The site to be covered on this Streptomyces protein, a TetR family transcriptional regulator C-terminal domain-containing protein, posed a problem of mixed chemistry. Its largely helical surface placed aromatic and aliphatic side chains beside acidic and basic ones, so a binder had to cover nonpolar patches without stranding the neighbouring charges.

The target had this sequence: MESARRLPQVRDAAERAFAHWHGIVRDKLTAAGFGGATASDLAHTVVSTFEGAEMTAQITHSTTPLDLAGTHLARLVRSYR

The starting design, a three-helix minibinder of 82 residues, had this one: SEEVEELRAALFAVFQKIVSGEPVDEEELEEMIEEAEEKIEEIEEKGTDGLSEDEKIEYALDYAELLMLFSQLKKKLAAMQQ

The two are predicted to dock like this:
């Protein structure tokens, strides 16, 4: 009996997915005028926050966490302009 | 952009059904995912040329959420097809 959470293949796939989305978001923020280091840090936060909001949405049976994440991420990102 | 927001809203509505426990039809979900993939490719090809700085920020955030919603819908479909 095995847990998918303990399989190296599942963990490696999650790391590749995060890196892929991080790069996409970073590039979009760079196109929006953020410097590379700032864009990279903000993209990491954006992806991490949406992932947490998705998990919370499923746990609570509500999309409220995604709405809150979107609202406050927009304020955070714009604060670095 | 309007295109990103329209697609994000469509995927969001299905995600809302998923988290609330409402039934989702497998064939309808599969068709939506295929259409979404095509639209995502078109959105990426179009890019953000001509948008203001504020519009590009909105695009980045909407696109990030769009990709996360798309990923969740694909996971749901895969689970239904087991």
């Amino acid at each position: 009996m095995e847990s998918a959470r303990r399989l190296p293949q599942v963990r490696d796939a999650a790391e590749r997915a995060f890196a892929h989305w991080h790069g996409i978001v970073r590039d979009k923020l760079t196109a929006a005028g953020f410097g590379g280091a700032t864009a990279s840090d903000l993209a990491h936060t954006v992806v991490s926050t949406f992932e947490g909001a998705e998990m919370t949405a499923q746990i609570t049976h509500s999309t409220t966490p995604l709405d809150l994440a979107g609202t406050h991420l927009a304020r955070l990102v714009r604060s670095y302009r | 952009s309007e295109e990103v927001e329209e697609l994000r809203a469509a995927l969001f509505a299905v995600f809302q059904k998923i988290v609330s426990g409402e039934p989702v039809d497998e064939e309808e979900l599969e068709e939506m995912i295929e259409e979404a993939e095509e639209k995502i490719e078109e959105i990426e090809e179009k890019g953000t040329d001509g948008l203001s700085e504020d519009e590009k920020i909105e695009y980045a955030l909407d696109y990030a959420e769009l990709l996360m919603l798309f990923s969740q819908l694909k996971k749901k479909l895969a689970a239904m097809q087991q």

All structures and outcomes below were computed, and none rests on a binding measurement. Each candidate was made by editing the best binder so far, called the baseline, and was compared with it. The starting design was the first baseline.

## Candidate 1: positions 53, 56 and 57

For binding to the target, the combination of glutamate 53 to phenylalanine, lysine 56 to glutamate and isoleucine 57 to phenylalanine was predicted to be strongly detrimental. In this stretch of the binder's third helix, Glu53 had only grazed the target, but Lys56 had hydrogen-bonded to the backbone of target Ala31, and Ile57 had rested against target Phe34, Val77, Arg78 and Arg81. The candidate could not be placed reliably on the target, and no single edit could be blamed.

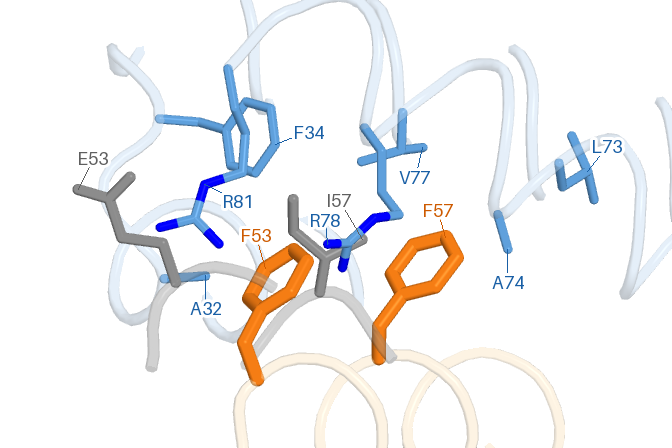
Isoleucine 57 to phenylalanine and glutamate 53 to phenylalanine near target Ala32, Phe34, Val77, Arg78 and Arg81, with old side chains gray, new ones orange and target residues blue. The close-ups each come from a single predicted structure, whose polar contacts are dashed; the text goes by what most predictions agree on, which may be fewer bonds.

## Candidate 2: positions 19, 48 and 53

With valine 19 to threonine, threonine 48 to methionine and glutamate 53 to tyrosine, predicted affinity came out behind the baseline. On the binder's first helix, Val19 had touched target Ala57, Gln58, His61 and Ser62, with a backbone hydrogen bond to His61; threonine merely brushed Gln58. The binder's nearby Phe15 also lost contacts. Its loop residue Met48 reached target Lys28, Ala31 and Ala32, and its Tyr53 met target Phe34 and Arg81, but these gains apparently did not offset the disturbed first helix.

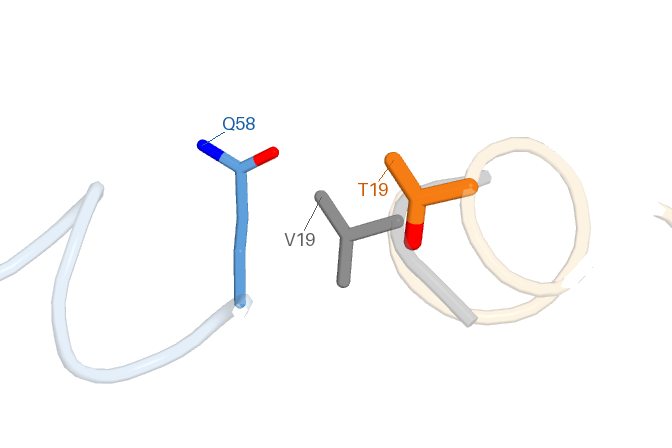
Valine 19 to threonine beside target Gln58, with the old binder laid onto the new pose.

## Candidate 3: position 64

The model suggested that alanine 64 to serine hindered recognition of the target. Midway along the third helix, the alanine had sat against target Phe50, whereas serine made only glancing contact with that ring and with target Val25. A hydroxyl group was probably a poor match for such nonpolar surroundings.

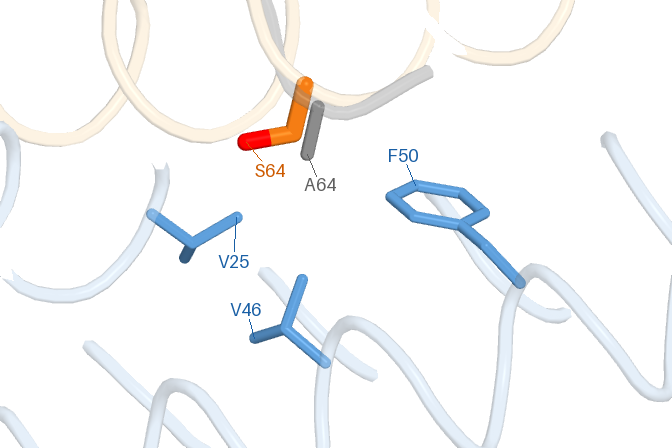
Alanine 64 to serine among target Val25, Val46 and Phe50.

## Candidate 4: position 65

Glutamate 65 to arginine probably impaired binding, and by a large predicted margin. Both side chains lay against target Phe50. Elsewhere the binder's Glu58 gained a salt bridge to target Arg78, but its Phe15 lost target Thr63 and Leu66, and its Gln16 also left Thr63. The longer, oppositely charged residue may therefore have disturbed the seating of the first helix.

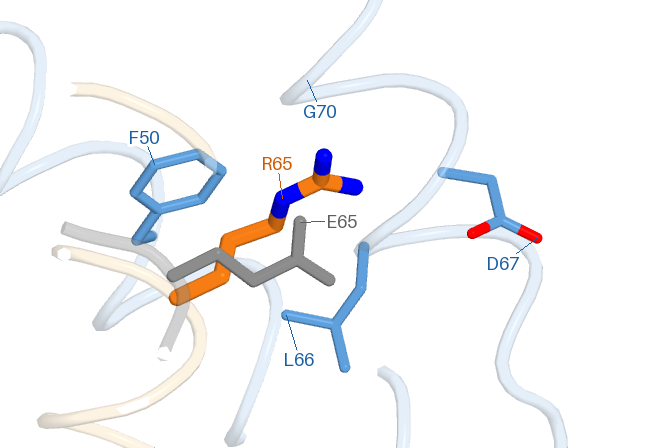
Glutamate 65 to arginine near target Phe50, Leu66, Asp67 and Gly70.

## Candidate 5: positions 56, 59 and 64

Together, lysine 56 to tyrosine, tyrosine 59 to leucine and alanine 64 to methionine were predicted to be highly detrimental to binding. The original residues had engaged target Ala31 and Ala32, Lys28, and Phe50, respectively. No dependable pose emerged after the edits. Crowding by methionine near target Phe50 was one possible cause, inseparable here from the other changes.

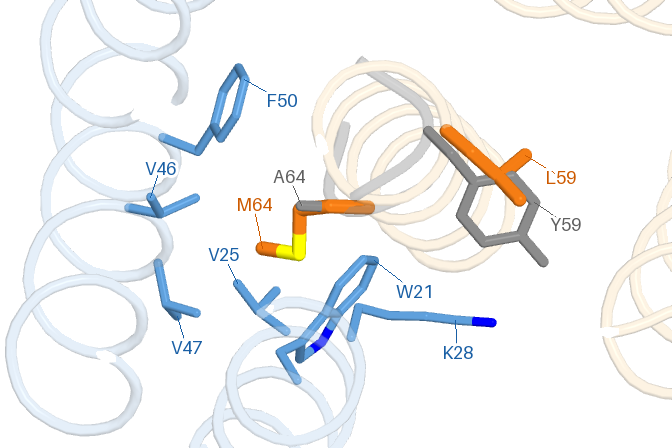
Alanine 64 to methionine and tyrosine 59 to leucine near target Trp21, Val25, Lys28 and Phe50.

## Candidate 6: position 44

The modelled affinity of the glutamate 44 to tyrosine variant fell far behind the baseline. From the binder's second helix, glutamate had formed a salt bridge with target Lys28. Tyrosine leaned on that lysine and on target Ile24, but a neutral ring presumably could not replace the charge pairing.

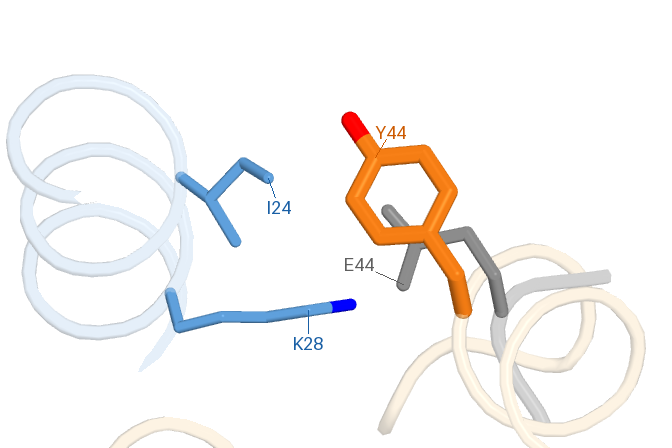
Glutamate 44 to tyrosine beside target Ile24 and Lys28.

## Candidate 7: position 44

According to the model, glutamate 44 to isoleucine greatly hindered recognition. The salt bridge to target Lys28 gave way to a backbone hydrogen bond with the same residue, and the binder's Val19 lost touch with target Ser62. Since aromatic and aliphatic replacements had both fared badly, the negative charge seemed to be what mattered.

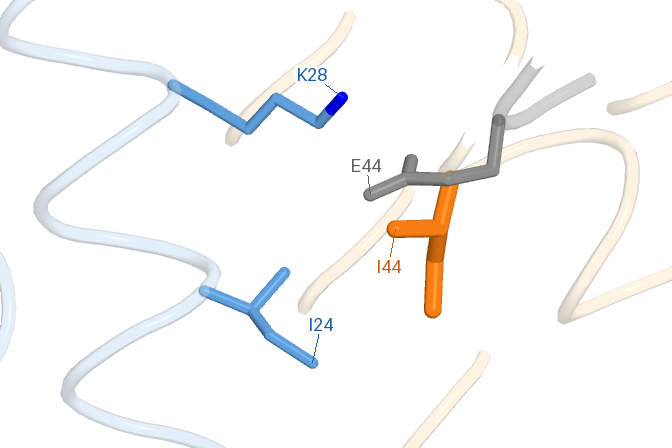
Isoleucine in place of glutamate 44, shown with target Ile24 and Lys28.

## Candidate 8: position 64

Alanine 64 to arginine was expected to impair binding severely. Arginine kept the contact with target Phe50, reached Trp21 and Val25, and formed a salt bridge with target Glu51. Meanwhile the binder lost its salt bridge from Glu44 to target Lys28, its backbone hydrogen bond from Asp54 to target Arg78, and its Val19 contact with target Ser62. Such scattered losses suggested that a bulky central residue shifted the whole binder. Taken with the serine and methionine candidates, this pointed to a position suited to a small, nonpolar side chain.

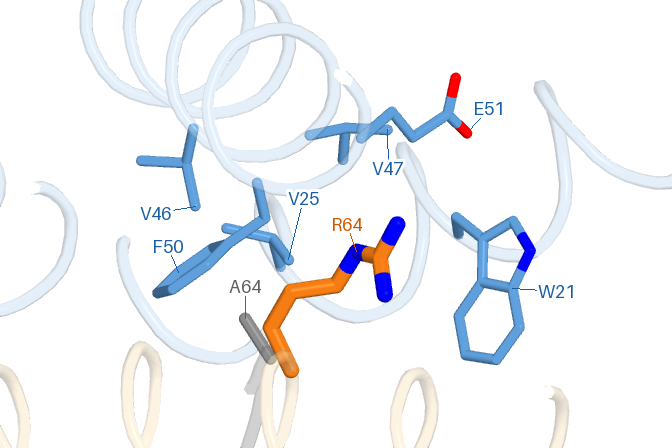
Alanine 64 to arginine among target Trp21, Val25, Phe50 and Glu51.

## Candidate 9: position 65

For target binding, glutamate 65 to isoleucine was computed to be detrimental. Isoleucine touched target Phe50 just as glutamate had, so the contacts did not explain the decline. Both this edit and the earlier arginine removed a negative charge from a residue with good helix propensity, and the charge may have been useful.

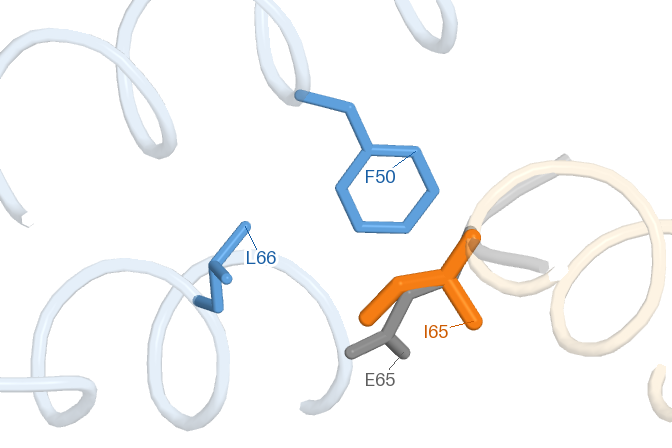
Glutamate 65 to isoleucine beside target Phe50 and Leu66.

## Candidate 10: position 56

Set against the baseline, the lysine 56 to serine variant came out behind in predicted affinity. Serine still touched target Ala32 but lacked the hydrogen bond to the backbone of target Ala31, probably because it was too short. At target Arg78, the binder gained a salt bridge from Glu58 while losing the backbone hydrogen bond from Asp54.

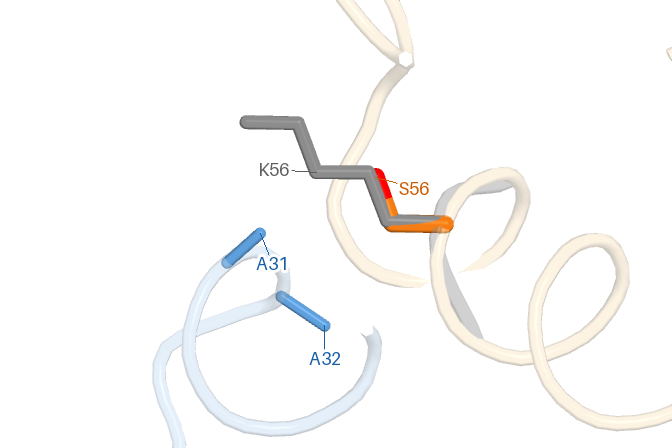
Lysine 56 to serine next to target Ala31 and Ala32.

## Candidate 11: position 71

The model suggested that serine 71 to alanine enhanced recognition of the target. Both residues, late in the third helix, lay against target Trp21, but a methyl group plausibly suited the indole ring better than a hydroxyl did, and alanine also favors helices. The binder's Met68 moved from target Glu54 toward Phe50, its Leu69 gained a backbone hydrogen bond with target Glu54, and its Phe15 left target Thr63. This candidate became the baseline, and Ala71 was carried forward.

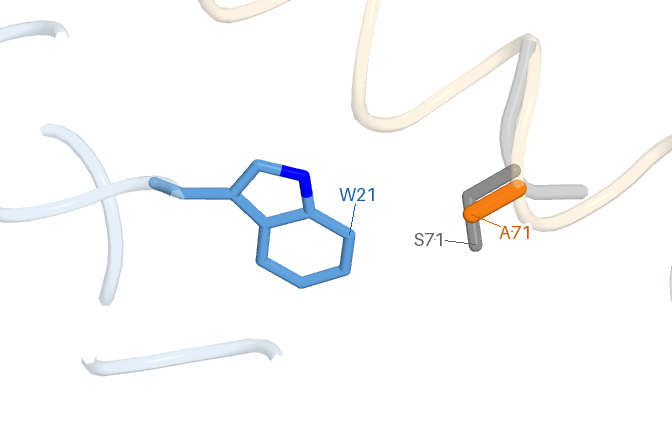
Serine 71 to alanine against target Trp21.

## Candidate 12: position 32

Methionine 32 to alanine probably made no difference to predicted binding. Neither side chain at this second-helix position kept up any contact with the target, which fitted the neutral result. The edit was not retained.

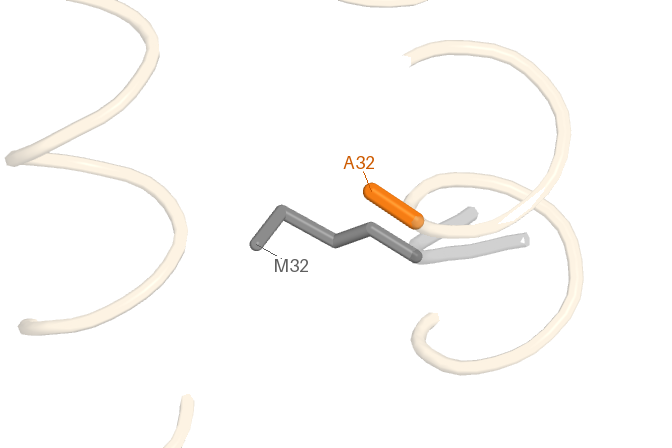
Methionine 32 to alanine, with no target residue close enough to be drawn.

## Candidate 13: position 68

Methionine 68 to tyrosine was predicted to be very detrimental to binding. Methionine had fitted among target Trp21, Val47, Phe50 and Glu51. Tyrosine hydrogen-bonded to target Glu51 and reached Glu54, but gave up Val47. The binder also lost the salt bridge from Asp54 to target Arg78 and the backbone hydrogen bond from Leu69 to target Glu54. A rigid ring apparently could not follow a surface to which flexible methionine had conformed.

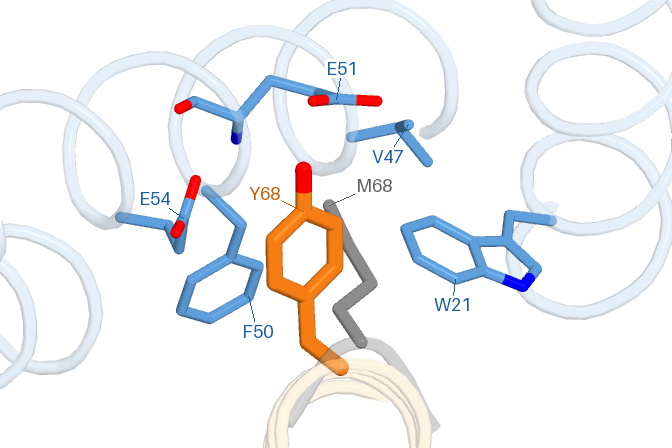
Methionine 68 to tyrosine among target Trp21, Val47, Phe50, Glu51 and Glu54.

## Candidate 14: positions 12, 65 and 69

The variant combining phenylalanine 12 to tyrosine, glutamate 65 to phenylalanine and leucine 69 to alanine came out far behind in modelled affinity. The binder's Tyr12 kept target Thr63 and exchanged contact with Leu66 for a hydrogen bond to Asp67. Its Phe65 touched target Phe50 and Leu66, while its Ala69 lost the backbone hydrogen bond to target Glu54. The result agreed with earlier replacements of the binder's Glu65, although any of the edits could have contributed.

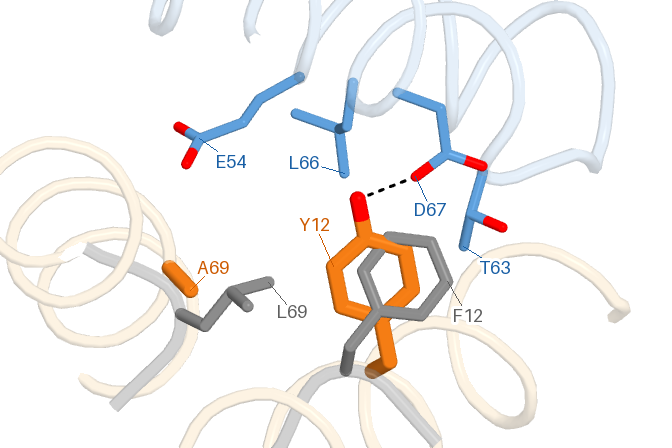
Phenylalanine 12 to tyrosine and leucine 69 to alanine near target Glu54, Thr63, Leu66 and Asp67.

## Candidate 15: positions 54, 61 and 65

The model indicated that aspartate 54 to phenylalanine, leucine 61 to tyrosine and glutamate 65 to lysine together severely hindered recognition. The binder's Asp54 had paired with target Arg78 and Arg81, its Leu61 had nestled against target Val46, Leu73 and Ala74, and its Glu65 had touched target Phe50. The candidate had no trustworthy bound arrangement, perhaps because it removed acidic groups while enlarging a closely fitted leucine.

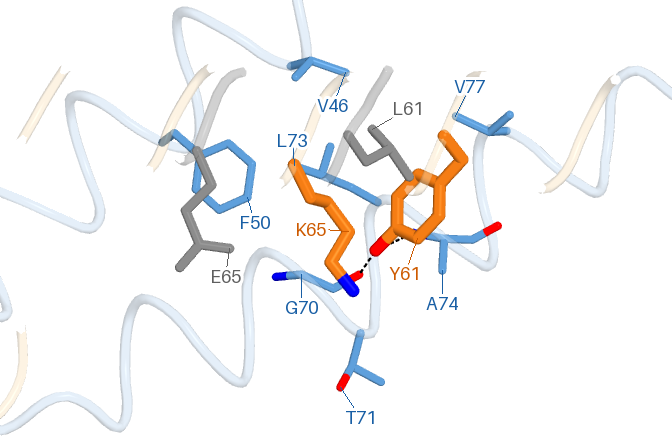
Leucine 61 to tyrosine and glutamate 65 to lysine near target Val46, Phe50, Leu73 and Ala74.

## Candidate 16: position 69

Leucine 69 to tryptophan likely impaired binding, with a large computed penalty. Tryptophan lost the backbone hydrogen bond to target Glu54 and lay against target Leu66. At the same time, the binder's Phe12 lost target Leu66, and its Phe15 lost target Glu54 and Ala57. The indole may have taken space that the first helix needed.

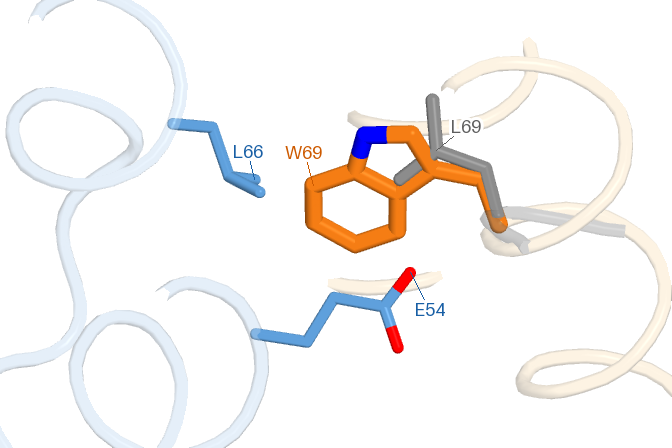
Leucine 69 to tryptophan near target Glu54 and Leu66.

## Candidate 17: positions 12, 16 and 58

For binding to the target, the combination of phenylalanine 12 to glutamine, glutamine 16 to lysine and glutamate 58 to aspartate was predicted to be beneficial. The binder's Gln12 gave up target Leu66 but kept Thr63 and hydrogen-bonded to Asp67, and its Lys16 preserved the contact with target Thr63. Its Asp58 formed a salt bridge with target Arg78, which glutamate had only skimmed. Better polar pairing at both sites was a plausible explanation, but similar bonds had appeared in poorer candidates, and no edit was tested alone. All three were carried into the new baseline.

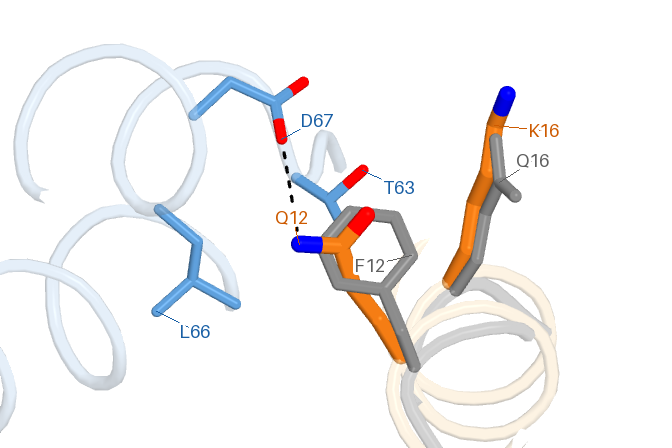
Phenylalanine 12 to glutamine and glutamine 16 to lysine beside target Thr63, Leu66 and Asp67.

## Candidate 18: positions 19, 54 and 65

With valine 19 to threonine, aspartate 54 to glutamate and glutamate 65 to isoleucine, predicted affinity fell far behind the baseline. The binder's Thr19 kept target Gln58 and the backbone hydrogen bond to His61, but no longer fitted against Ala57, His61 or Ser62. Its Glu54 retained the salt bridges to target Arg78 and Arg81 without the backbone hydrogen bond, and its Ile65 stayed on target Phe50. The binder also lost the bond from Gln12 to target Asp67, though it regained the salt bridge from Glu44 to target Lys28. Only the isoleucine had been tested alone, unfavorably, and the other losses may have deepened the decline.

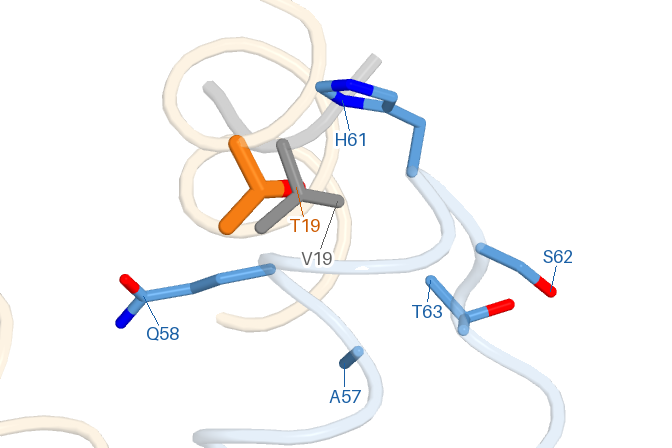
Valine 19 to threonine among target Ala57, Gln58, His61, Ser62 and Thr63.

## The final design and the preferences of the site

The best design was candidate 17, which carried serine 71 to alanine, phenylalanine 12 to glutamine, glutamine 16 to lysine and glutamate 58 to aspartate. It was predicted to bind far better than the starting design, through a confidently modelled interface.

Its sequence was: SEEVEELRAALQAVFKKIVSGEPVDEEELEEMIEEAEEKIEEIEEKGTDGLSEDEKIDYALDYAELLMLFAQLKKKLAAMQQ

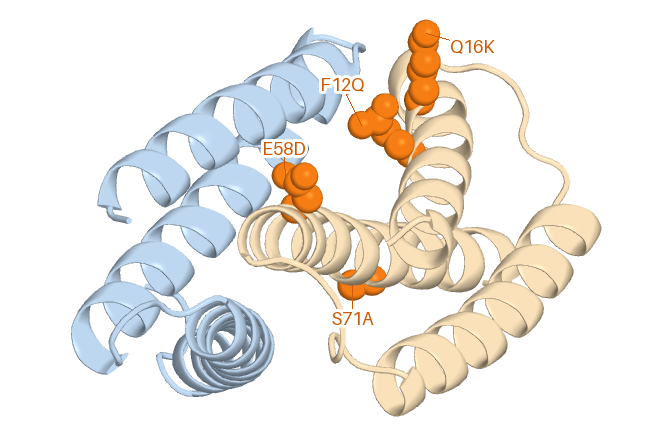
The whole final complex, with the target pale blue, the binder pale orange and the side chains that differ from the start as orange spheres.

The predictions favored a closely fitted third helix as the centre of the interface. Binder positions 64 and 71 suited alanine, facing target Phe50 and Trp21, and position 68 suited flexible methionine between those rings. The binder's Ile57 and Leu61 covered the patch around target Phe34, Val46, Leu73 and Val77, although neither was varied alone. On the first helix, its Phe15 and Val19 held the region around target Ala57.

Around this core, the predictions favored polar partners: binder Asp54 and Asp58 for target Arg78, Gln12 for target Asp67, and the long Lys56 for the backbone of target Ala31. The binder's Gln72, never varied, hydrogen-bonded to target Glu54 and Gln58. Glutamate was preferred at binder position 44, although its salt bridge to target Lys28 was absent from the final model, and at position 65, for reasons the contacts left unclear.

The changes to avoid, on these predictions, were greater bulk at binder positions 64, 68 and 69, a hydroxyl at 64 or 71, a short serine at 56, and loss of the acid at 44 or 65. New contacts made by a larger side chain were not favored when they came at the cost of the fit elsewhere.